# Side-chain replacements in a nanobody modelled against prostaglandin E synthase 2

The target is prostaglandin E synthase 2 from asterids, possibly a single domain of it.

Target sequence: MAMYFVSTKLKKKHNITDERAALYEAAETWVDALKGREFLGGAKPNLADLAVYGVLRPIRYLKSGRDMVERTRIGDWYADADA

Starting nanobody, numbered sequentially along the chain: QVQLQESGGGLVQAGGSLRLSCAASERISSNLILGWFRQGPGKEREFAAAIDWSDGNTYYADSVKGRFTISRDNDKNTVYLQMNSLKPDDTAVYYCAALLALLRHLAGLDPLYLYWGQGTQVTVSS

Predicted starting complex, target first:
Amino acid sequence: MAMYFVSTKLKKKHNITDERAALYEAAETWVDALKGREFLGGAKPNLADLAVYGVLRPIRYLKSGRDMVERTRIGDWYADADA
Amino acid sequence: QVQLQESGGGLVQAGGSLRLSCAASERISSNLILGWFRQGPGKEREFAAAIDWSDGNTYYADSVKGRFTISRDNDKNTVYLQMNSLKPDDTAVYYCAALLALLRHLAGLDPLYLYWGQGTQVTVSS
Repeated sequence: MAMYFVSTKLKKKHNITDERAALYEAAETWVDALKGREFLGGAKPNLADLAVYGVLRPIRYLKSGRDMVERTRIGDWYADADA
Repeated sequence: QVQLQESGGGLVQAGGSLRLSCAASERISSNLILGWFRQGPGKEREFAAAIDWSDGNTYYADSVKGRFTISRDNDKNTVYLQMNSLKPDDTAVYYCAALLALLRHLAGLDPLYLYWGQGTQVTVSS
């Protein structure tokens, strides 16, 4: 009984860690695709910029969103897209 | 940066089959969806199929459902498009492309895809 509870908690903890790692990896992949441009569309956002920001905007004030900005290179783009 | 290279295109008679491959230059992240688009003569590029690299879920355009099957080989960093019951209207350059999985609900929209292959020509004769 106790062994099942411990195993279940470890699996839940790893799933939460996996979700954060996936978020940070997606943020880094996105920044790599920018190739140094302010937006994927260059000086102005294109449809892809709007779509990615639309998915990421809801978390900007959450701990996960603040951690994403702190731990990845997405912060400049994220701030610019918010403007 | 991921580079995508398509292969397997060619000339085939109507009713025939071809299998396209798309090899990635480096490990494909579980945060990506790999898709196939095609552009026929005088037509706009259109979505054909996509696969979520993380869970294997697949998506198909209505025009290819039941005839095309997308699949993956994680060990080879390769996506396949099995095309059966080919029709002359399937004649197109087929492009492999990559999308962030966070946009999976929009997998049919080619402007959202980050990386594109060079394309492989498929010609279906009558």

All structures and binding outcomes described here are computational predictions, not measurements.

(1) The first candidate carries p.Leu32Tyr and p.Leu112Val, and it scores below the starting nanobody, which remains the working design. No reliable pose is found. Binder Leu32, in CDR1, only grazes target Thr29, whereas Leu112, in CDR3, packs against the target's helical Leu47, Ala48 and Ala51. The shorter valine may fail to reach this nonpolar patch, although the tyrosine could also be responsible.

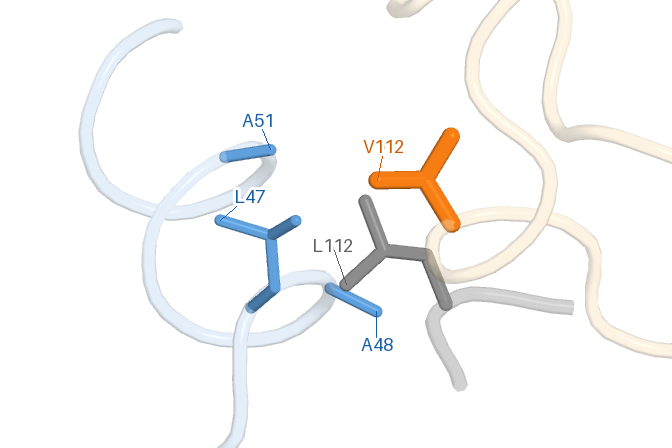
p.Leu112Val beside target Leu47, Ala48 and Ala51, with the old side chain gray, the new one orange and target residues blue. Dashes in these pictures mark polar contacts in a single prediction; a bond that most other predictions lack is treated as absent in the text.

(2) With p.Arg27Ile, p.Leu112Thr and p.Tyr115Thr, the modelled interface deteriorates, and the candidate is set aside. Its placement is uncertain. In the working design, Arg27 of CDR1 has no steady contact and Tyr115 of CDR3 rests on target Ala33. Threonine at 112 is both shorter and more polar than leucine, plausibly a poor match for a hydrocarbon surface.

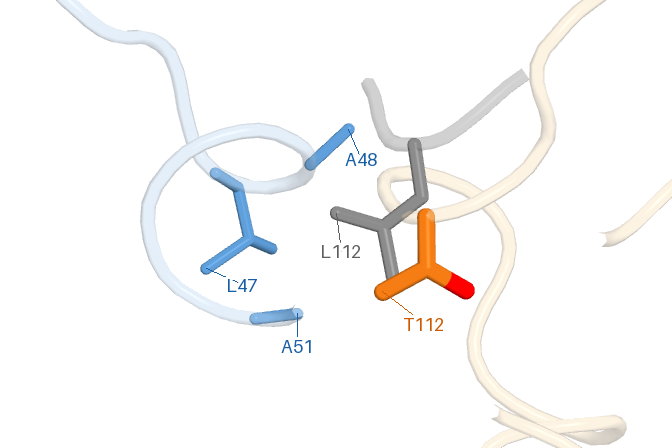
p.Leu112Thr beside target Leu47, Ala48 and Ala51.

(3) Together, p.Asn31Trp and p.Leu100Phe are predicted to diminish binding, and neither is kept. Asn31 of CDR1 hydrogen-bonds to target Thr29 and the Glu25 backbone; tryptophan instead bonds to the Ala22 backbone and covers Ala22, Glu25, Ala26 and Thr29. In CDR3, phenylalanine retains the packing of Leu100 on target Thr29 and Trp30 and adds Ala26 and Val52. Binder Ser29 switches its hydrogen bond from target Glu25 to Thr29, and Leu112 loses target Ala51. The larger rings thus make new contacts but may displace their neighbours.

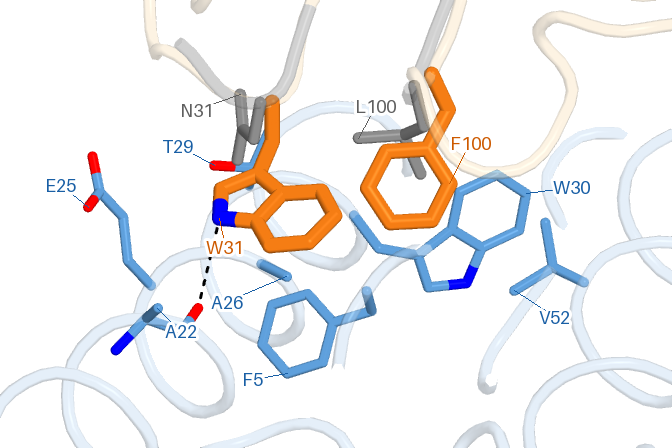
p.Asn31Trp and p.Leu100Phe with target Ala22, Glu25, Ala26, Thr29, Trp30 and Val52.

(4) The CDR1 replacements p.Ser29Gly, p.Asn31His and p.Leu32Arg improve the modelled interface, and this candidate becomes the working design. Glycine gives up the serine's hydrogen bond to target Glu25, but His31 bonds to both Glu25 and Thr29 while packing on them and on Ala26. Arg32, like the leucine, only brushes target Thr29. A compact polar ring may suit this partly polar helix face, though the effect of histidine is not isolated.

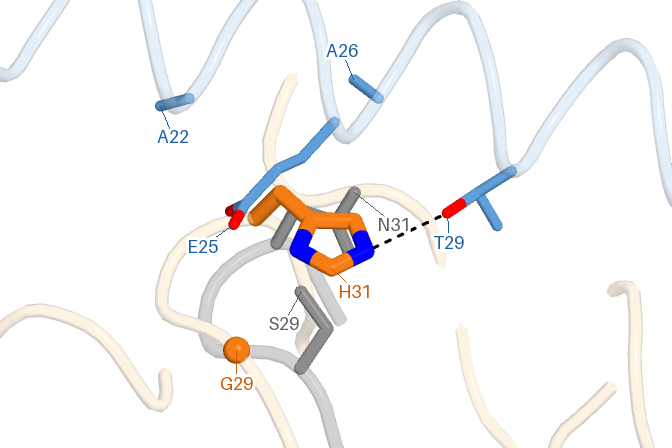
p.Asn31His and p.Ser29Gly with target Ala22, Glu25, Ala26 and Thr29.

(5) Combining p.Leu100Phe with p.Leu114Thr scores far below the working design, which stands. The nanobody adopts a different pose. Leu100 lies on target Ala26, Thr29 and Trp30, whereas phenylalanine sits against Glu19, Ala22, Leu23 and Ala26. At CDR3 position 114, packing on target Trp30 and Ala33 gives way to a hydrogen bond with Thr29. Since Phe100 stays on Trp30 in candidate 3, the loss of Leu114 may contribute to the shift.

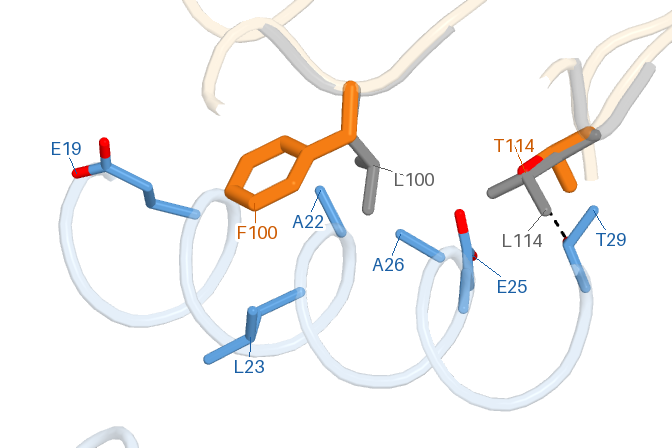
p.Leu100Phe and p.Leu114Thr with target Glu19, Ala22, Leu23, Ala26 and Thr29, the old binder superposed on the new pose.

(6) With p.Leu100Ile and p.Leu112Tyr, the modelled interface deteriorates sharply, so both are dropped. The model cannot place this candidate with confidence. Isoleucine branches closer to the backbone and may fit less well beside target Trp30, while tyrosine may be too bulky against target Ala48 and Ala51.

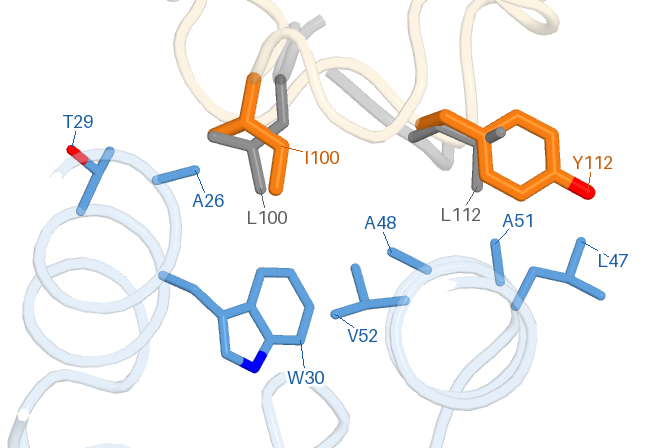
p.Leu112Tyr and p.Leu100Ile with target Ala26, Thr29, Trp30, Leu47, Ala48 and Ala51.

(7) The CDR3 pair p.Leu106Ser and p.Ala107Leu is predicted to boost binding and is carried forward. Leu106 barely reaches target Ala51, and neither new residue makes a steady contact. Binder His31 also loses its hydrogen bond to target Glu25. The contacts do not explain the gain.

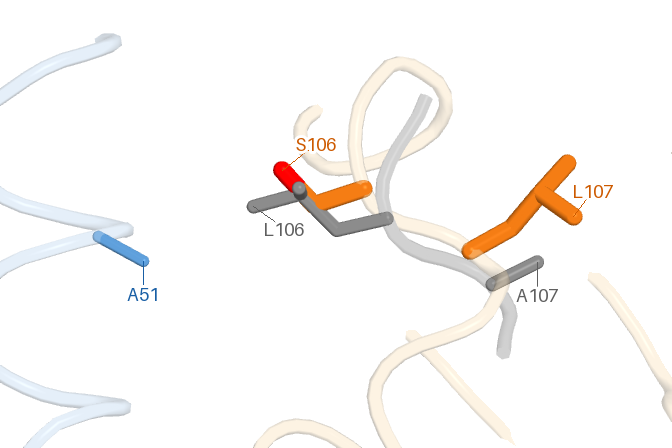
p.Leu106Ser and p.Ala107Leu near target Ala51.

(8) A candidate with p.Ser106Leu, p.Gly108Leu and p.Leu114Ala scores far below the working design and is discarded. No dependable pose emerges. Binder Ser106 and Gly108 have no stable contacts to lose, but alanine removes most of the side chain that covers target Trp30 and Ala33. Replacing the flexible glycine could also distort CDR3.

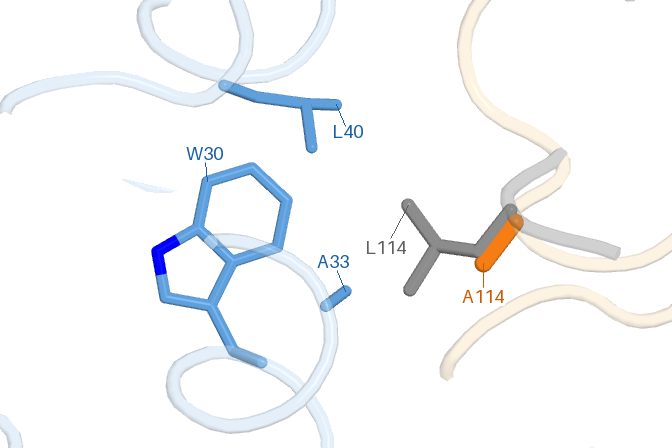
p.Leu114Ala with target Trp30, Ala33 and Leu40, superposed on the earlier pose.

(9) The modelled interface improves with p.Ser30Thr and p.Tyr115Ser, and both join the working design. Threonine in CDR1 grazes target Ala22, as serine does. Tyr115 by now only skims target Thr29 and Ala33, and serine makes no steady contact. The binder's framework Gln1, however, gains a hydrogen bond to the target Thr29 backbone and packs on Ala33. Removing the ring may make room for it.

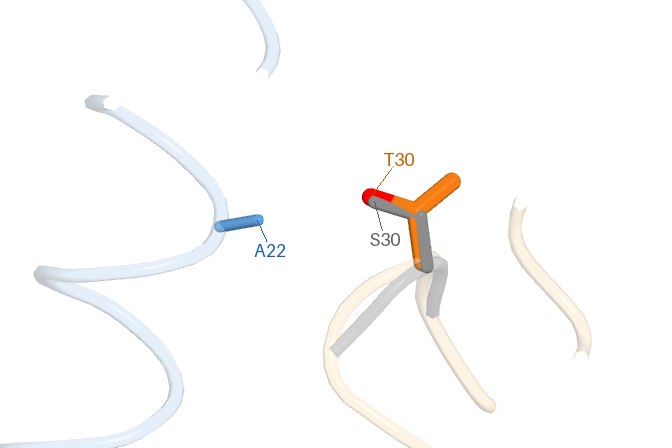
p.Ser30Thr near target Ala22.

(10) Introducing p.Arg27Glu and p.Leu103Glu is predicted to diminish binding greatly, and the working design is retained. The candidate has no trustworthy pose. At this stage binder Arg27 forms a salt bridge with target Glu25, which a glutamate would be expected to repel. Leu103, in CDR3, packs on target Ala51, Val52 and Val55, which offer nothing to compensate a buried charge. Either replacement could account for the loss.

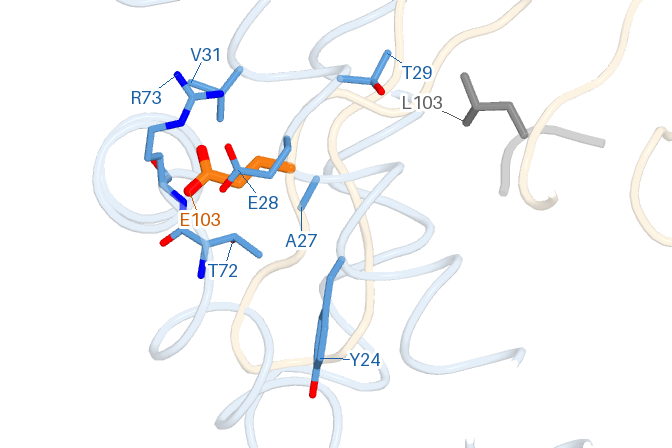
p.Leu103Glu with target Tyr24, Ala27, Glu28, Val31 and Arg73, superposed on the earlier pose.

(11) The set p.Arg32Tyr, p.Ser54Asn and p.Leu114Pro scores far below the working design and is not adopted. Its pose is unresolved. Binder Arg32 is marginal to the interface, and Ser54 of CDR2 has no steady contact. Proline at 114 is a plausible cause, since it constrains the backbone and offers less side chain to target Trp30 and Ala33.

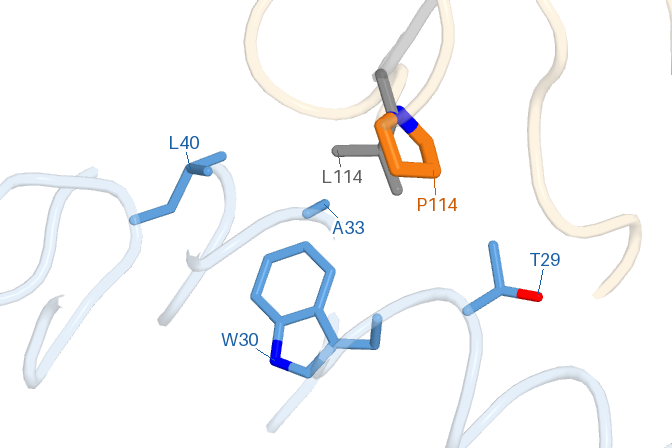
p.Leu114Pro with target Thr29, Trp30, Ala33 and Leu40.

(12) When p.Leu112Tyr accompanies p.Leu114Arg, the modelled interface deteriorates severely, and neither is retained. No convincing pose remains. The original leucines together cover target Trp30, Ala33, Leu47, Ala48 and Ala51, a largely nonpolar surface that probably accommodates a phenol ring and a positive charge poorly.

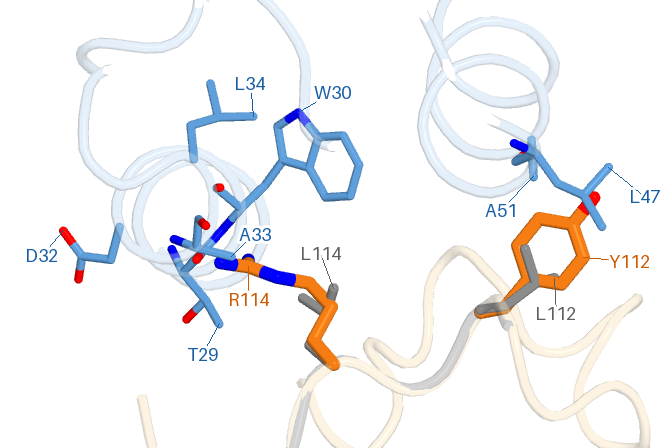
p.Leu112Tyr and p.Leu114Arg with target Trp30, Ala33, Leu47 and Ala51, superposed on the earlier pose.

(13) The replacements p.Arg27Lys, p.His31Ala and p.Arg32Pro are predicted to diminish binding steeply and are rejected. The nanobody cannot be positioned reliably. Lysine preserves the charge that pairs with target Glu25, but alanine can reproduce neither the histidine's hydrogen bond to target Thr29 nor its broad packing from Ala22 to Thr29. Proline may additionally reshape CDR1.

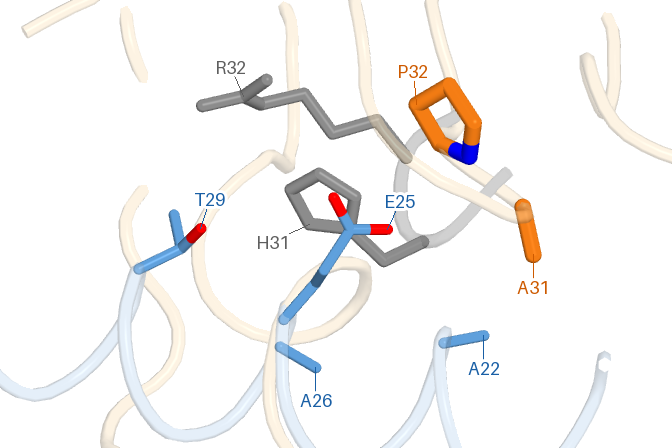
p.His31Ala and p.Arg32Pro with target Ala22, Glu25, Ala26 and Thr29, superposed on the earlier pose.

(14) With p.Arg32Ser and p.Pro111Met, the candidate scores far below the working design, which is unchanged. Its binding mode is uncertain. Binder Pro111 packs on target Leu47, and its rigid ring may also hold CDR3 in a shape that methionine cannot maintain. Arg32 hardly contacts the target, but an indirect role is not excluded.

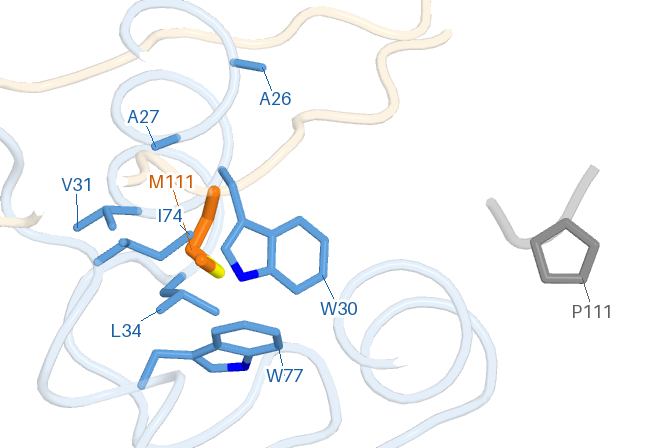
p.Pro111Met with target Trp30, Val31, Leu34, Ile74 and Trp77, superposed on the earlier pose.

(15) The modelled interface deteriorates markedly with p.Pro111Leu and p.Leu112Pro, and the exchange is not kept. No pose is well supported. The loop's composition is unchanged, which suggests that order matters, with proline against target Leu47 and the following leucine extending to Ala48 and Ala51.

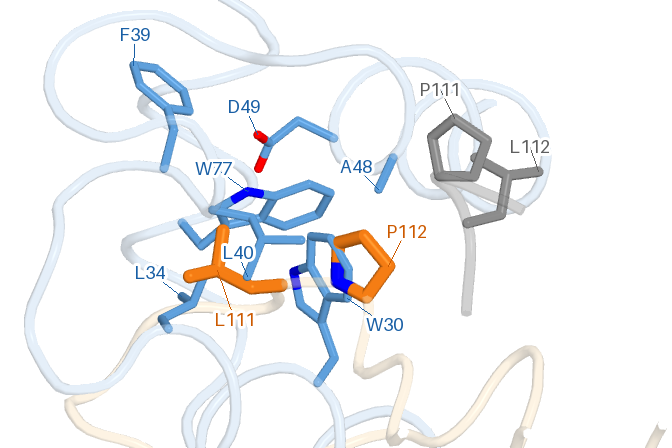
p.Leu112Pro and p.Pro111Leu with target Trp30, Leu34, Phe39, Leu40 and Ala48, superposed on the earlier pose.

(16) Pairing p.Leu102Ser with p.Leu112Phe is predicted to diminish binding substantially, leaving the working design in place. This candidate also lacks a reliable pose. Leu102 of CDR3 packs on target Val52 and Val55, which a small polar serine is unlikely to cover. Phenylalanine at 112 is hydrophobic but may be the wrong shape for the site.

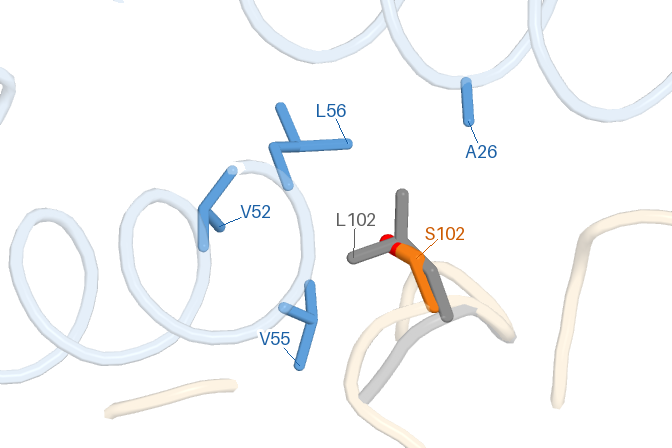
p.Leu102Ser with target Ala26, Val52, Val55 and Leu56, superposed on the earlier pose.

The best design overall is candidate 9, which accumulates p.Ser29Gly, p.Ser30Thr, p.Asn31His, p.Leu32Arg, p.Leu106Ser, p.Ala107Leu and p.Tyr115Ser. It scores far above the starting nanobody, and its interface is predicted with confidence.

Final sequence: QVQLQESGGGLVQAGGSLRLSCAASERIGTHRILGWFRQGPGKEREFAAAIDWSDGNTYYADSVKGRFTISRDNDKNTVYLQMNSLKPDDTAVYYCAALLALLRHSLGLDPLYLSWGQGTQVTVSS

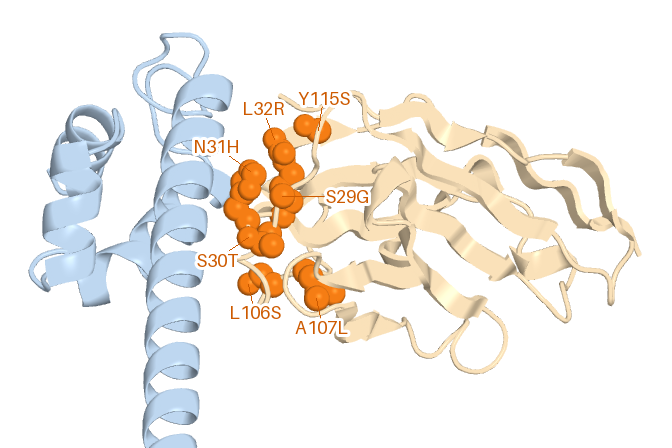
The final complex, with the target pale blue, the binder pale orange and side chains that differ from the start as orange spheres.

The predictions favor a binder that lays aliphatic CDR3 side chains across the target's helices. Leu100 and Leu114 both meet target Trp30, Leu102 and Leu103 cover target Val52 and Val55, and Pro111 and Leu112 sit on target Leu47, with Leu112 extending to Ala48 and Ala51. At the more polar edge, the favored design has a positive Arg27 opposite target Glu25, a compact hydrogen-bonding His31 on target Thr29, and a small residue at 115 that may let Gln1 approach.

The modelled gains all come from CDR1 or from CDR3 positions with little target contact. Every candidate that alters binder position 100, 102, 103, 111, 112 or 114 scores lower, although none changes just one residue. The predictions therefore favor preserving these residues and avoiding shorter, aromatic, polar or charged replacements, as well as shifts in branching or proline position.